# Mutating a nanobody against NrdH-redoxin

The target was bacterial NrdH-redoxin: MDLKLYVGPTCPYCMMVKQFIQKSGRTDVQFLDIVEDEENLKTLVEVGGRQQVPCLFVDGKPMYESRDIIRWLEANPQK

Starting nanobody, numbered sequentially like the target: QVQLQESGGGLVQAGGSLRLSCAASGYTVSDLVNGWYRQAPGKEREFVAAIFPDGETLYADSVKGRFTISRDNAKNTVYLQMNSLKPEDTAVYYCAALVPRPGWRLYWGQGTQVTVSS

Folding the sequences together gives this model.
Amino acid sequence: MDLKLYVGPTCPYCMMVKQFIQKSGRTDVQFLDIVEDEENLKTLVEVGGRQQVPCLFVDGKPMYESRDIIRWLEANPQK
Amino acid sequence: QVQLQESGGGLVQAGGSLRLSCAASGYTVSDLVNGWYRQAPGKEREFVAAIFPDGETLYADSVKGRFTISRDNAKNTVYLQMNSLKPEDTAVYYCAALVPRPGWRLYWGQGTQVTVSS
């Protein structure tokens, strides 16, 4: 399963999701910073449809909103 | 216009305490995410703490259990209580407010210096 989390460097909601991931100990989520790499921003807008972070791509399908992302990760632990 | 003014910084010995204040104008502190960030010389600005509109709080691992973010809605002010200070906490501390606009916008204060001597 391909998990990509698009983030901004100072975004508090992004920090919420990052801390959840760190606490869970999972290692299967790739972080993609939209400020550090302009290509990440372009991909977020083109595939996700809007410039909004955090956004989790699950096998290429976008999921917005930090609470929804955390709920999904809780329901889908790393195997 | 969102404006943020930090105060309460200074020199303190290791193990000591400081309380930072952030007087906000142009918005109500309970309506937005408010946060504290810090930047040491030669380092990137890092997240310290946030308080969300619903009152939930979030802390960097390095400050958990030592720092407390709070707010006083009557004074429209955000606080950072810093206890058990370490030399590693030495930095300029910035208050921030997150405006819910497309593309996320943080408004920053001017910063207040905290220096923790060993």

All structures here were computed, and every effect on binding reflects a prediction model's assessment of the interface, not a measurement.

## CDR2 and the other contacts around Pro12

Round 1 paired p.Leu58Ile in CDR2 with p.Trp104Tyr in CDR3. Leu58 had rested against the target's helical Met15, Met16 and Gln19, and Trp104 against its Val53. Predicted binding was essentially unchanged, and neither mutation was kept. Ile58 lost Met16, Tyr104 only grazed target Gln52, and the binder's Trp108 left target Thr10, so these contacts seemed to have some slack.

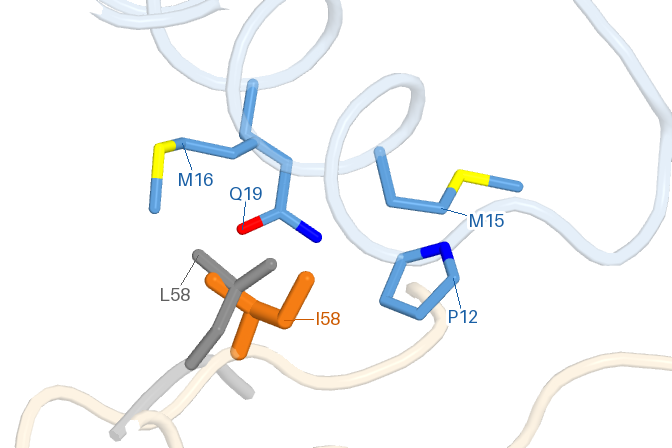
p.Leu58Ile beside target Met15, Met16 and Gln19, with the old side chain gray, the new one orange and target residues blue. The close-ups each come from a single predicted structure, whose polar contacts are dashed; the text goes by what most predictions agree on, which may be fewer bonds.

Round 2 combined p.Leu58Ile with p.Phe52Val, replacing a CDR2 ring that lay on target Pro12, Tyr13 and Met16. The variant ranked far worse and could not be placed reliably on the target. Since Ile58 had been tolerated before, the small valine was the likelier cause.

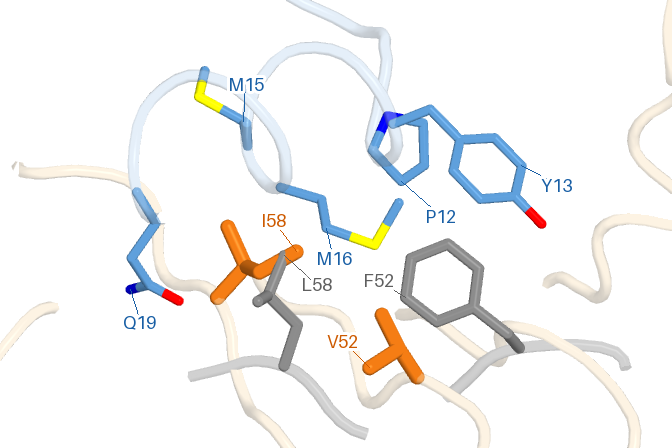
p.Leu58Ile and p.Phe52Val with target Pro12, Tyr13, Met15, Met16 and Gln19.

In round 3, p.Phe52Lys alone replaced that ring. Predicted binding was much weaker, with no dependable pose. Lysine probably could not cover this largely nonpolar patch, and its charge would be costly to bury.

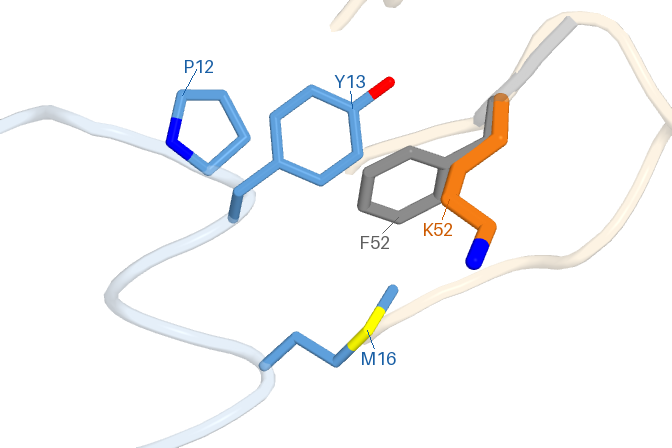
p.Phe52Lys, laid onto the earlier design's pose, near target Pro12, Tyr13 and Met16.

Round 4 tried p.Phe52Leu on the same patch, along with p.Trp104Tyr at the contact with target Val53. The modelled interaction got far weaker, and its geometry was uncertain. Tyr104 had passed in round 1, so suspicion fell on Leu52.

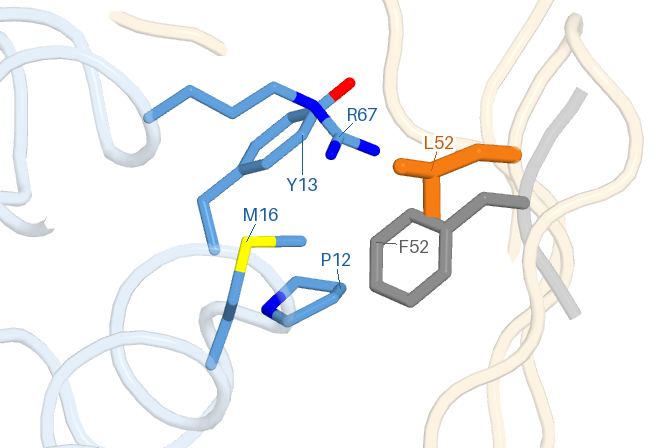
p.Phe52Leu with target Pro12, Tyr13, Met16 and Arg67.

Round 5 isolated p.Phe52Leu. It was expected to hurt badly, and again no convincing complex emerged. Hydrophobicity alone was apparently insufficient: target Pro12, Tyr13 and Met16 seemed to need the broad, flat face of a ring.

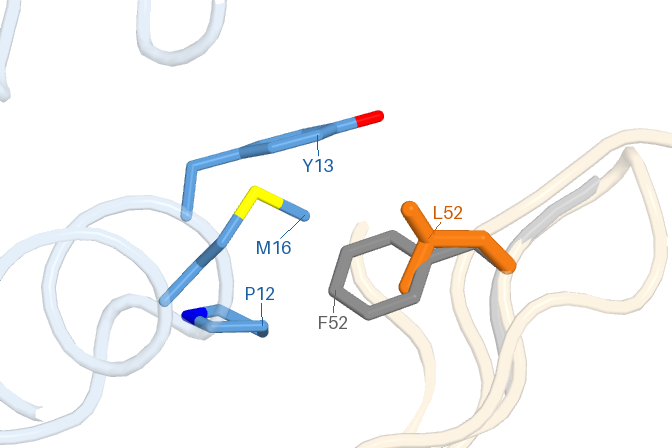
p.Phe52Leu on the earlier design's pose, beside target Pro12, Tyr13 and Met16.

Round 6 made p.Val33Lys in CDR1, where valine touched target Pro12 and Tyr13, and p.Leu106Val in CDR3, where leucine touched target Thr10. The pair ranked worse and gave no trustworthy pose. Either a charge beside the nonpolar patch or a shorter reach toward Thr10 could have been responsible.

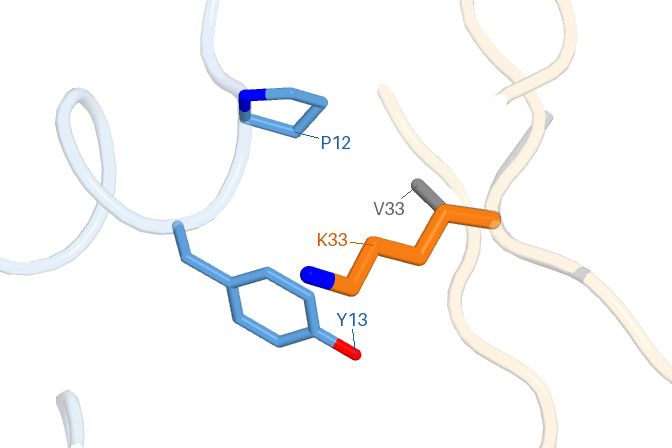
p.Val33Lys laid onto the earlier design's pose, with target Pro12 and Tyr13.

Round 7 introduced p.Leu58Tyr and p.Tyr59Ser. Leu58 had lain along the target helix, while the backbone of Tyr59 hydrogen-bonded to target Gln19. Predicted binding was far weaker, and the placement was unreliable. Serine retains the backbone groups for that bond, so a poorly fitting ring at 58 or lost support from the side chain at 59 seemed plausible.

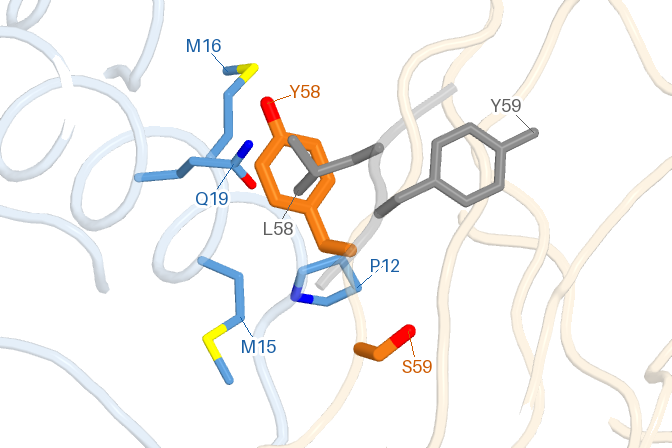
p.Leu58Tyr and p.Tyr59Ser near target Met15, Met16 and Gln19.

## CDR3 and the target loop around Val53

In round 8, p.Trp104Gln replaced the bulky ring leaning on target Val53. The modelled interaction got stronger, and this became the best design so far. Gln104 touched target Gln52 and Val53 and hydrogen-bonded to the Val53 backbone. A slim, flexible amide probably suited the loop because it could reach exposed backbone groups.

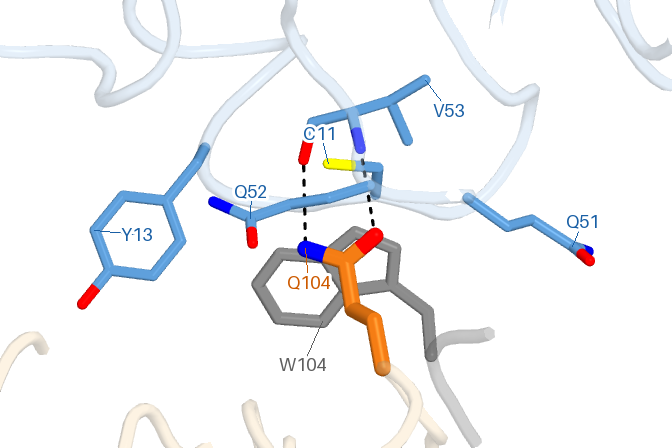
p.Trp104Gln with target Gln51, Gln52 and Val53.

Round 9 added p.Pro100Arg and p.Gly103Val, at CDR3 positions with no consistent hold on the target. Predicted binding was stronger again, and both joined Gln104 in the best design so far. Arg100 lay against target Tyr13 and Gln52, hydrogen-bonded to the Val53 backbone and formed a salt bridge with Glu65. Val103 met target Gln51. Arginine's length and charge offered an attractive explanation, but neither mutation was tested alone.

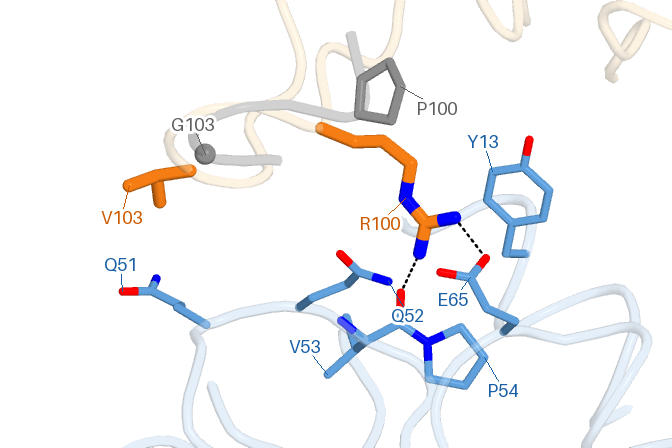
p.Pro100Arg and p.Gly103Val with target Tyr13, Gln51, Gln52, Val53 and Glu65.

## The target helix and its charged neighbours

Round 10 brought together p.Val33Ser, facing target Pro12 and Tyr13, and p.Leu58Pro, facing Met15, Met16 and Gln19. It ranked far below the best design so far. Ser33 kept only Tyr13, and Pro58 had no lasting contact. Both gave up nonpolar packing, and proline may also have distorted the binder's backbone.

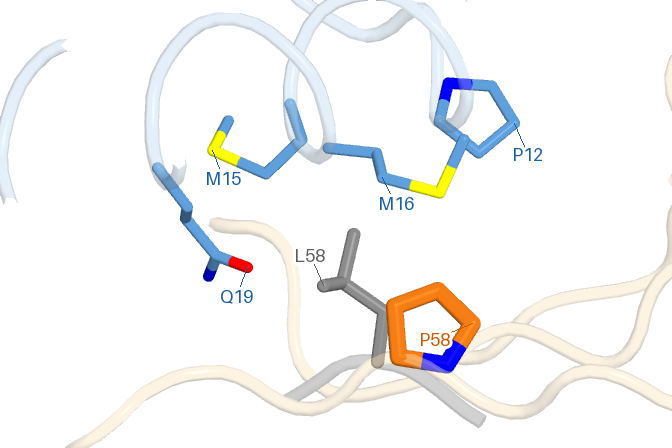
p.Leu58Pro beside target Pro12, Met15, Met16 and Gln19.

Round 11 made p.Glu56Asp and p.Arg100Asp. The binder's Glu56 had formed a salt bridge with target Arg67, and Arg100 one with target Glu65, alongside its other contacts. The pair was expected to hurt. Neither aspartate engaged the target consistently, and the binder's Leu98 lost Pro12, although Gln104 gained Cys11. Asp56 was probably too short, while Asp100 also carried the same charge as Glu65.

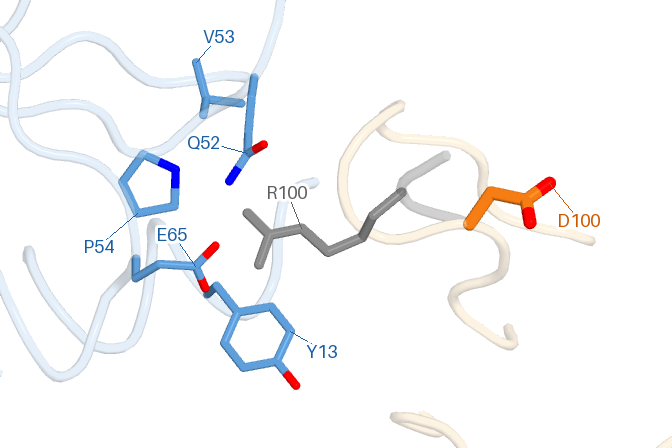
p.Arg100Asp with target Tyr13, Gln52, Val53 and Glu65.

In round 12, p.Val33Pro changed the valine on target Pro12 and Tyr13. The ranking held about level, so the mutation was set aside. Pro33 touched only Tyr13, suggesting that a compact nonpolar residue could serve here even without the Pro12 contact.

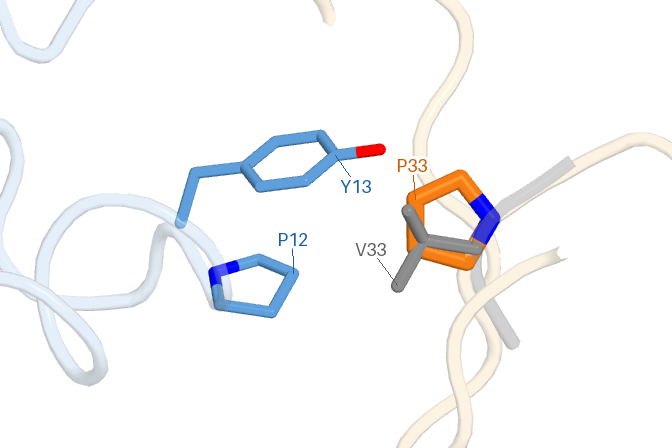
p.Val33Pro near target Pro12 and Tyr13.

Round 13 combined p.Leu58Trp, on the target helix, with p.Val103Asn, beside target Gln51. The modelled interaction got much weaker. Asn103 still touched Gln51, but Trp58 lost Met15. Elsewhere in the binder, Tyr59 lost its bond to target Gln19, Leu98 left Pro12 and Trp108 left Thr10, while Ala50 gained Pro12 and Gln104 made a backbone bond with Gln51. The large indole may have shifted the whole nanobody, though Asn103 could have contributed.

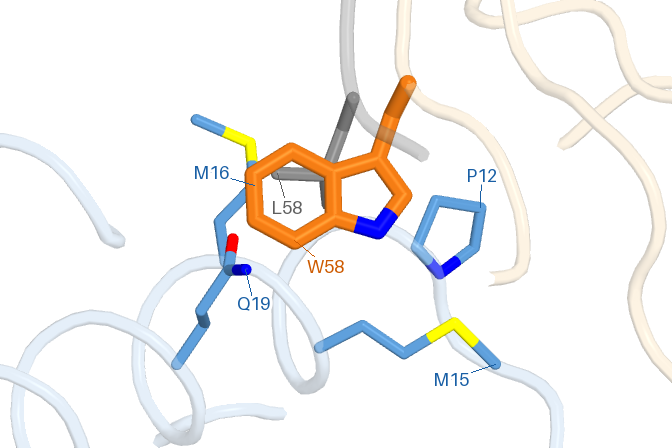
p.Leu58Trp with target Pro12, Met15, Met16 and Gln19.

## Around target Thr10, Pro12 and Gln19

Round 14 tested p.Leu106Tyr, at the leucine resting on target Thr10. Predicted binding was weaker. Yet Tyr106 touched target Thr10 and Pro12 and hydrogen-bonded to Thr10 and to the backbones of Thr10 and Cys11. The binder's Ala50 also reached Pro12, and its Arg101 bonded to Gln52. However, Arg100 lost its salt bridge with target Glu65, so accommodating the ring may have cost more than the new bonds returned.

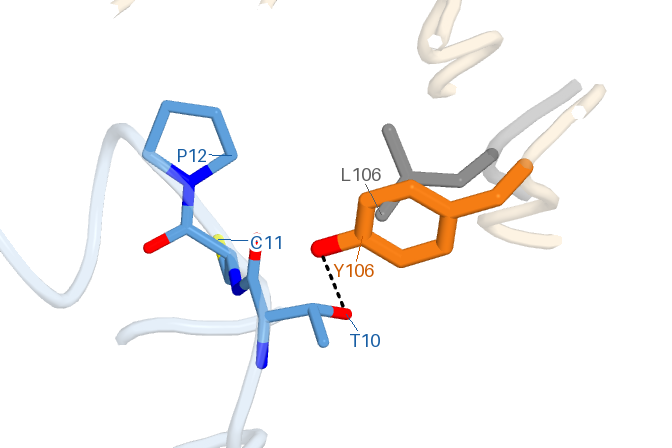
p.Leu106Tyr with target Thr10, Cys11 and Pro12.

In round 15, p.Leu58Gln and p.Tyr59Gly replaced the two residues that met target Gln19, with Leu58 also covering Met15 and Met16. The variant ranked far worse. Gln58 hydrogen-bonded to Gln19 and kept Met16 but lost Met15, and Gly59 only brushed Gln19. The binder's Leu98 left target Pro12, while Gln104 gained a backbone bond with Gln51. A polar group beside the methionines and a floppier backbone were both plausible liabilities.

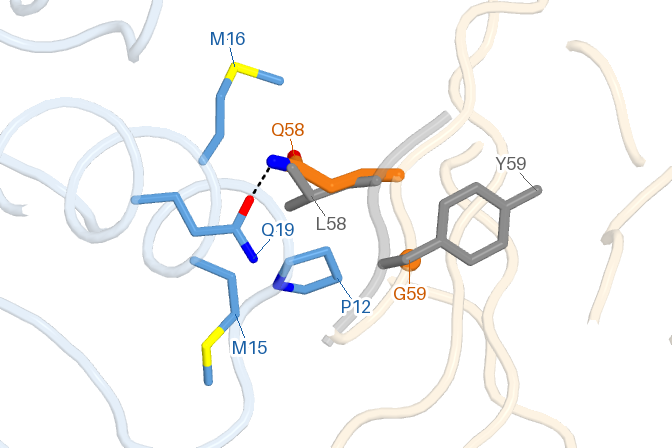
p.Leu58Gln and p.Tyr59Gly beside target Met15, Met16 and Gln19.

Round 16 made p.Leu98Arg in CDR3, where leucine sat on target Pro12 and Tyr13. This was expected to hurt severely. Arg98 touched the same two residues, so the contacts did not explain the drop. Burying a charge without a partner was one possibility.

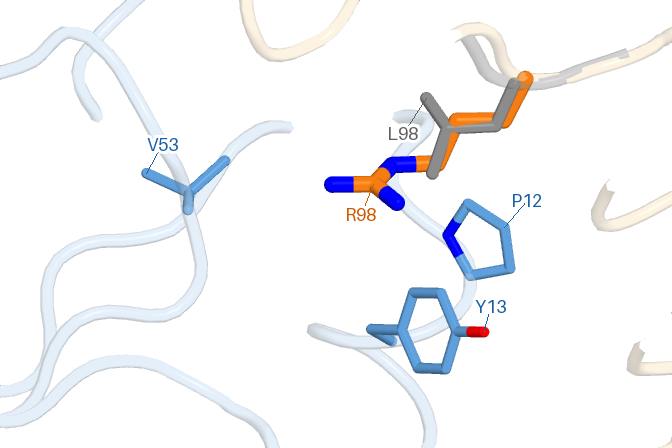
p.Leu98Arg with target Pro12, Tyr13 and Val53.

Round 17 revisited p.Val33Pro, over target Pro12 and Tyr13, together with p.Leu106Met, over Thr10. The modelled interaction got stronger, and both entered the best design so far. Pro33 touched Pro12 and Tyr13, while Met106 spanned Thr10 and Pro12. Proline alone had made little difference, which pointed to methionine's flexible reach or to the two working together.

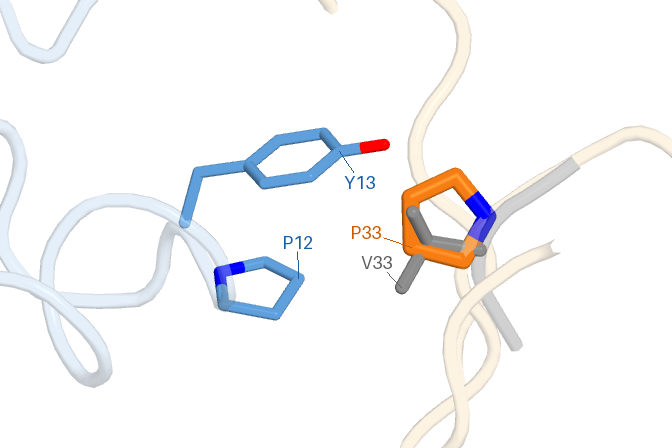
p.Val33Pro beside target Pro12 and Tyr13.

Round 18 tried p.Leu58Tyr on its own, replacing the leucine across target Met15, Met16 and Gln19. Predicted binding was weaker, and Leu58 stayed. Tyr58 retained only Met16, although the binder's Asp61 gained a hydrogen bond to target Gln22. The rigid ring probably followed the helix surface less well than leucine.

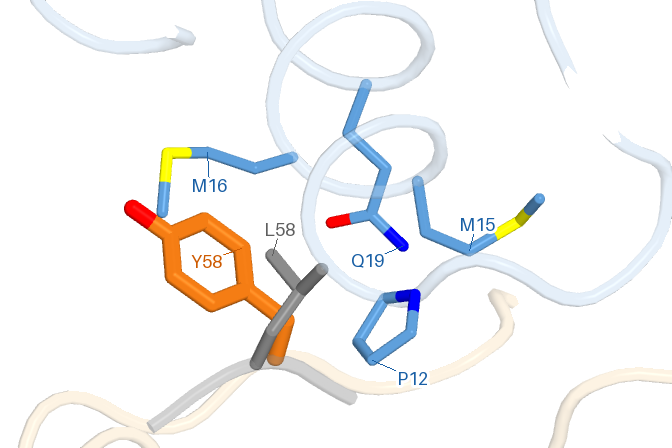
p.Leu58Tyr with target Pro12, Met15, Met16 and Gln19.

## The whole interface

The best design overall came from round 17 and carried p.Val33Pro, p.Pro100Arg, p.Gly103Val, p.Trp104Gln and p.Leu106Met. It ranked far better than the starting nanobody, and its interface was predicted with confidence.

Final sequence: QVQLQESGGGLVQAGGSLRLSCAASGYTVSDLPNGWYRQAPGKEREFVAAIFPDGETLYADSVKGRFTISRDNAKNTVYLQMNSLKPEDTAVYYCAALVRRPVQRMYWGQGTQVTVSS

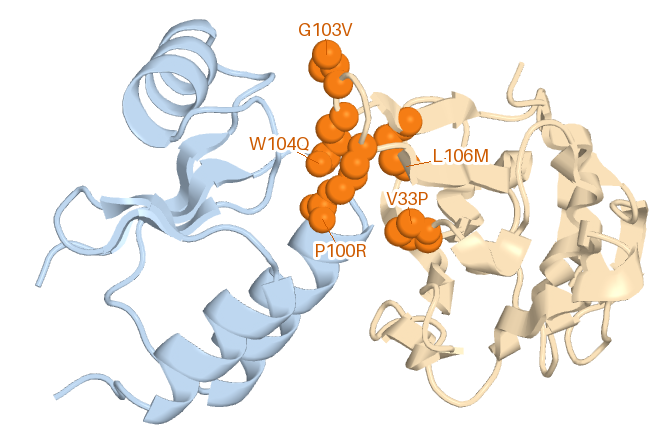
The final complex, with the target pale blue, the binder pale orange and side chains that differ from the start as orange spheres.

The predictions favored nonpolar cover for the target's Pro12, Tyr13, Met15 and Met16. On the binder, that meant an aromatic ring at 52, leucine at 98, compact valine or proline at 33, and leucine or possibly isoleucine at 58. Flexible Met106, paired with Pro33, extended the cover to target Thr10. The unmutated framework also took part, with Tyr37 and Trp108 on Thr10 and Phe47 on Met15, while the backbone of Tyr59 held Gln19.

Around target Gln52, Val53 and Glu65, the predictions favored long polar side chains. Gln104 and Arg100 both bonded to the Val53 backbone, and Arg100 paired with Glu65. Val103 arrived with Arg100 but had no steady contact in the final model. There, the binder's Asp54 formed a salt bridge with target Arg67, and its Arg101 sat near the like-charged target Arg50, an untested possible liability.

The variants to avoid, by these predictions, were those that removed the ring at 52, put positive charge on the nonpolar patch, placed bulky rings at 58 or 106, or gave up the salt bridges. Extra hydrogen bonds were no guarantee of stronger predicted binding when existing packing or charge pairing was lost.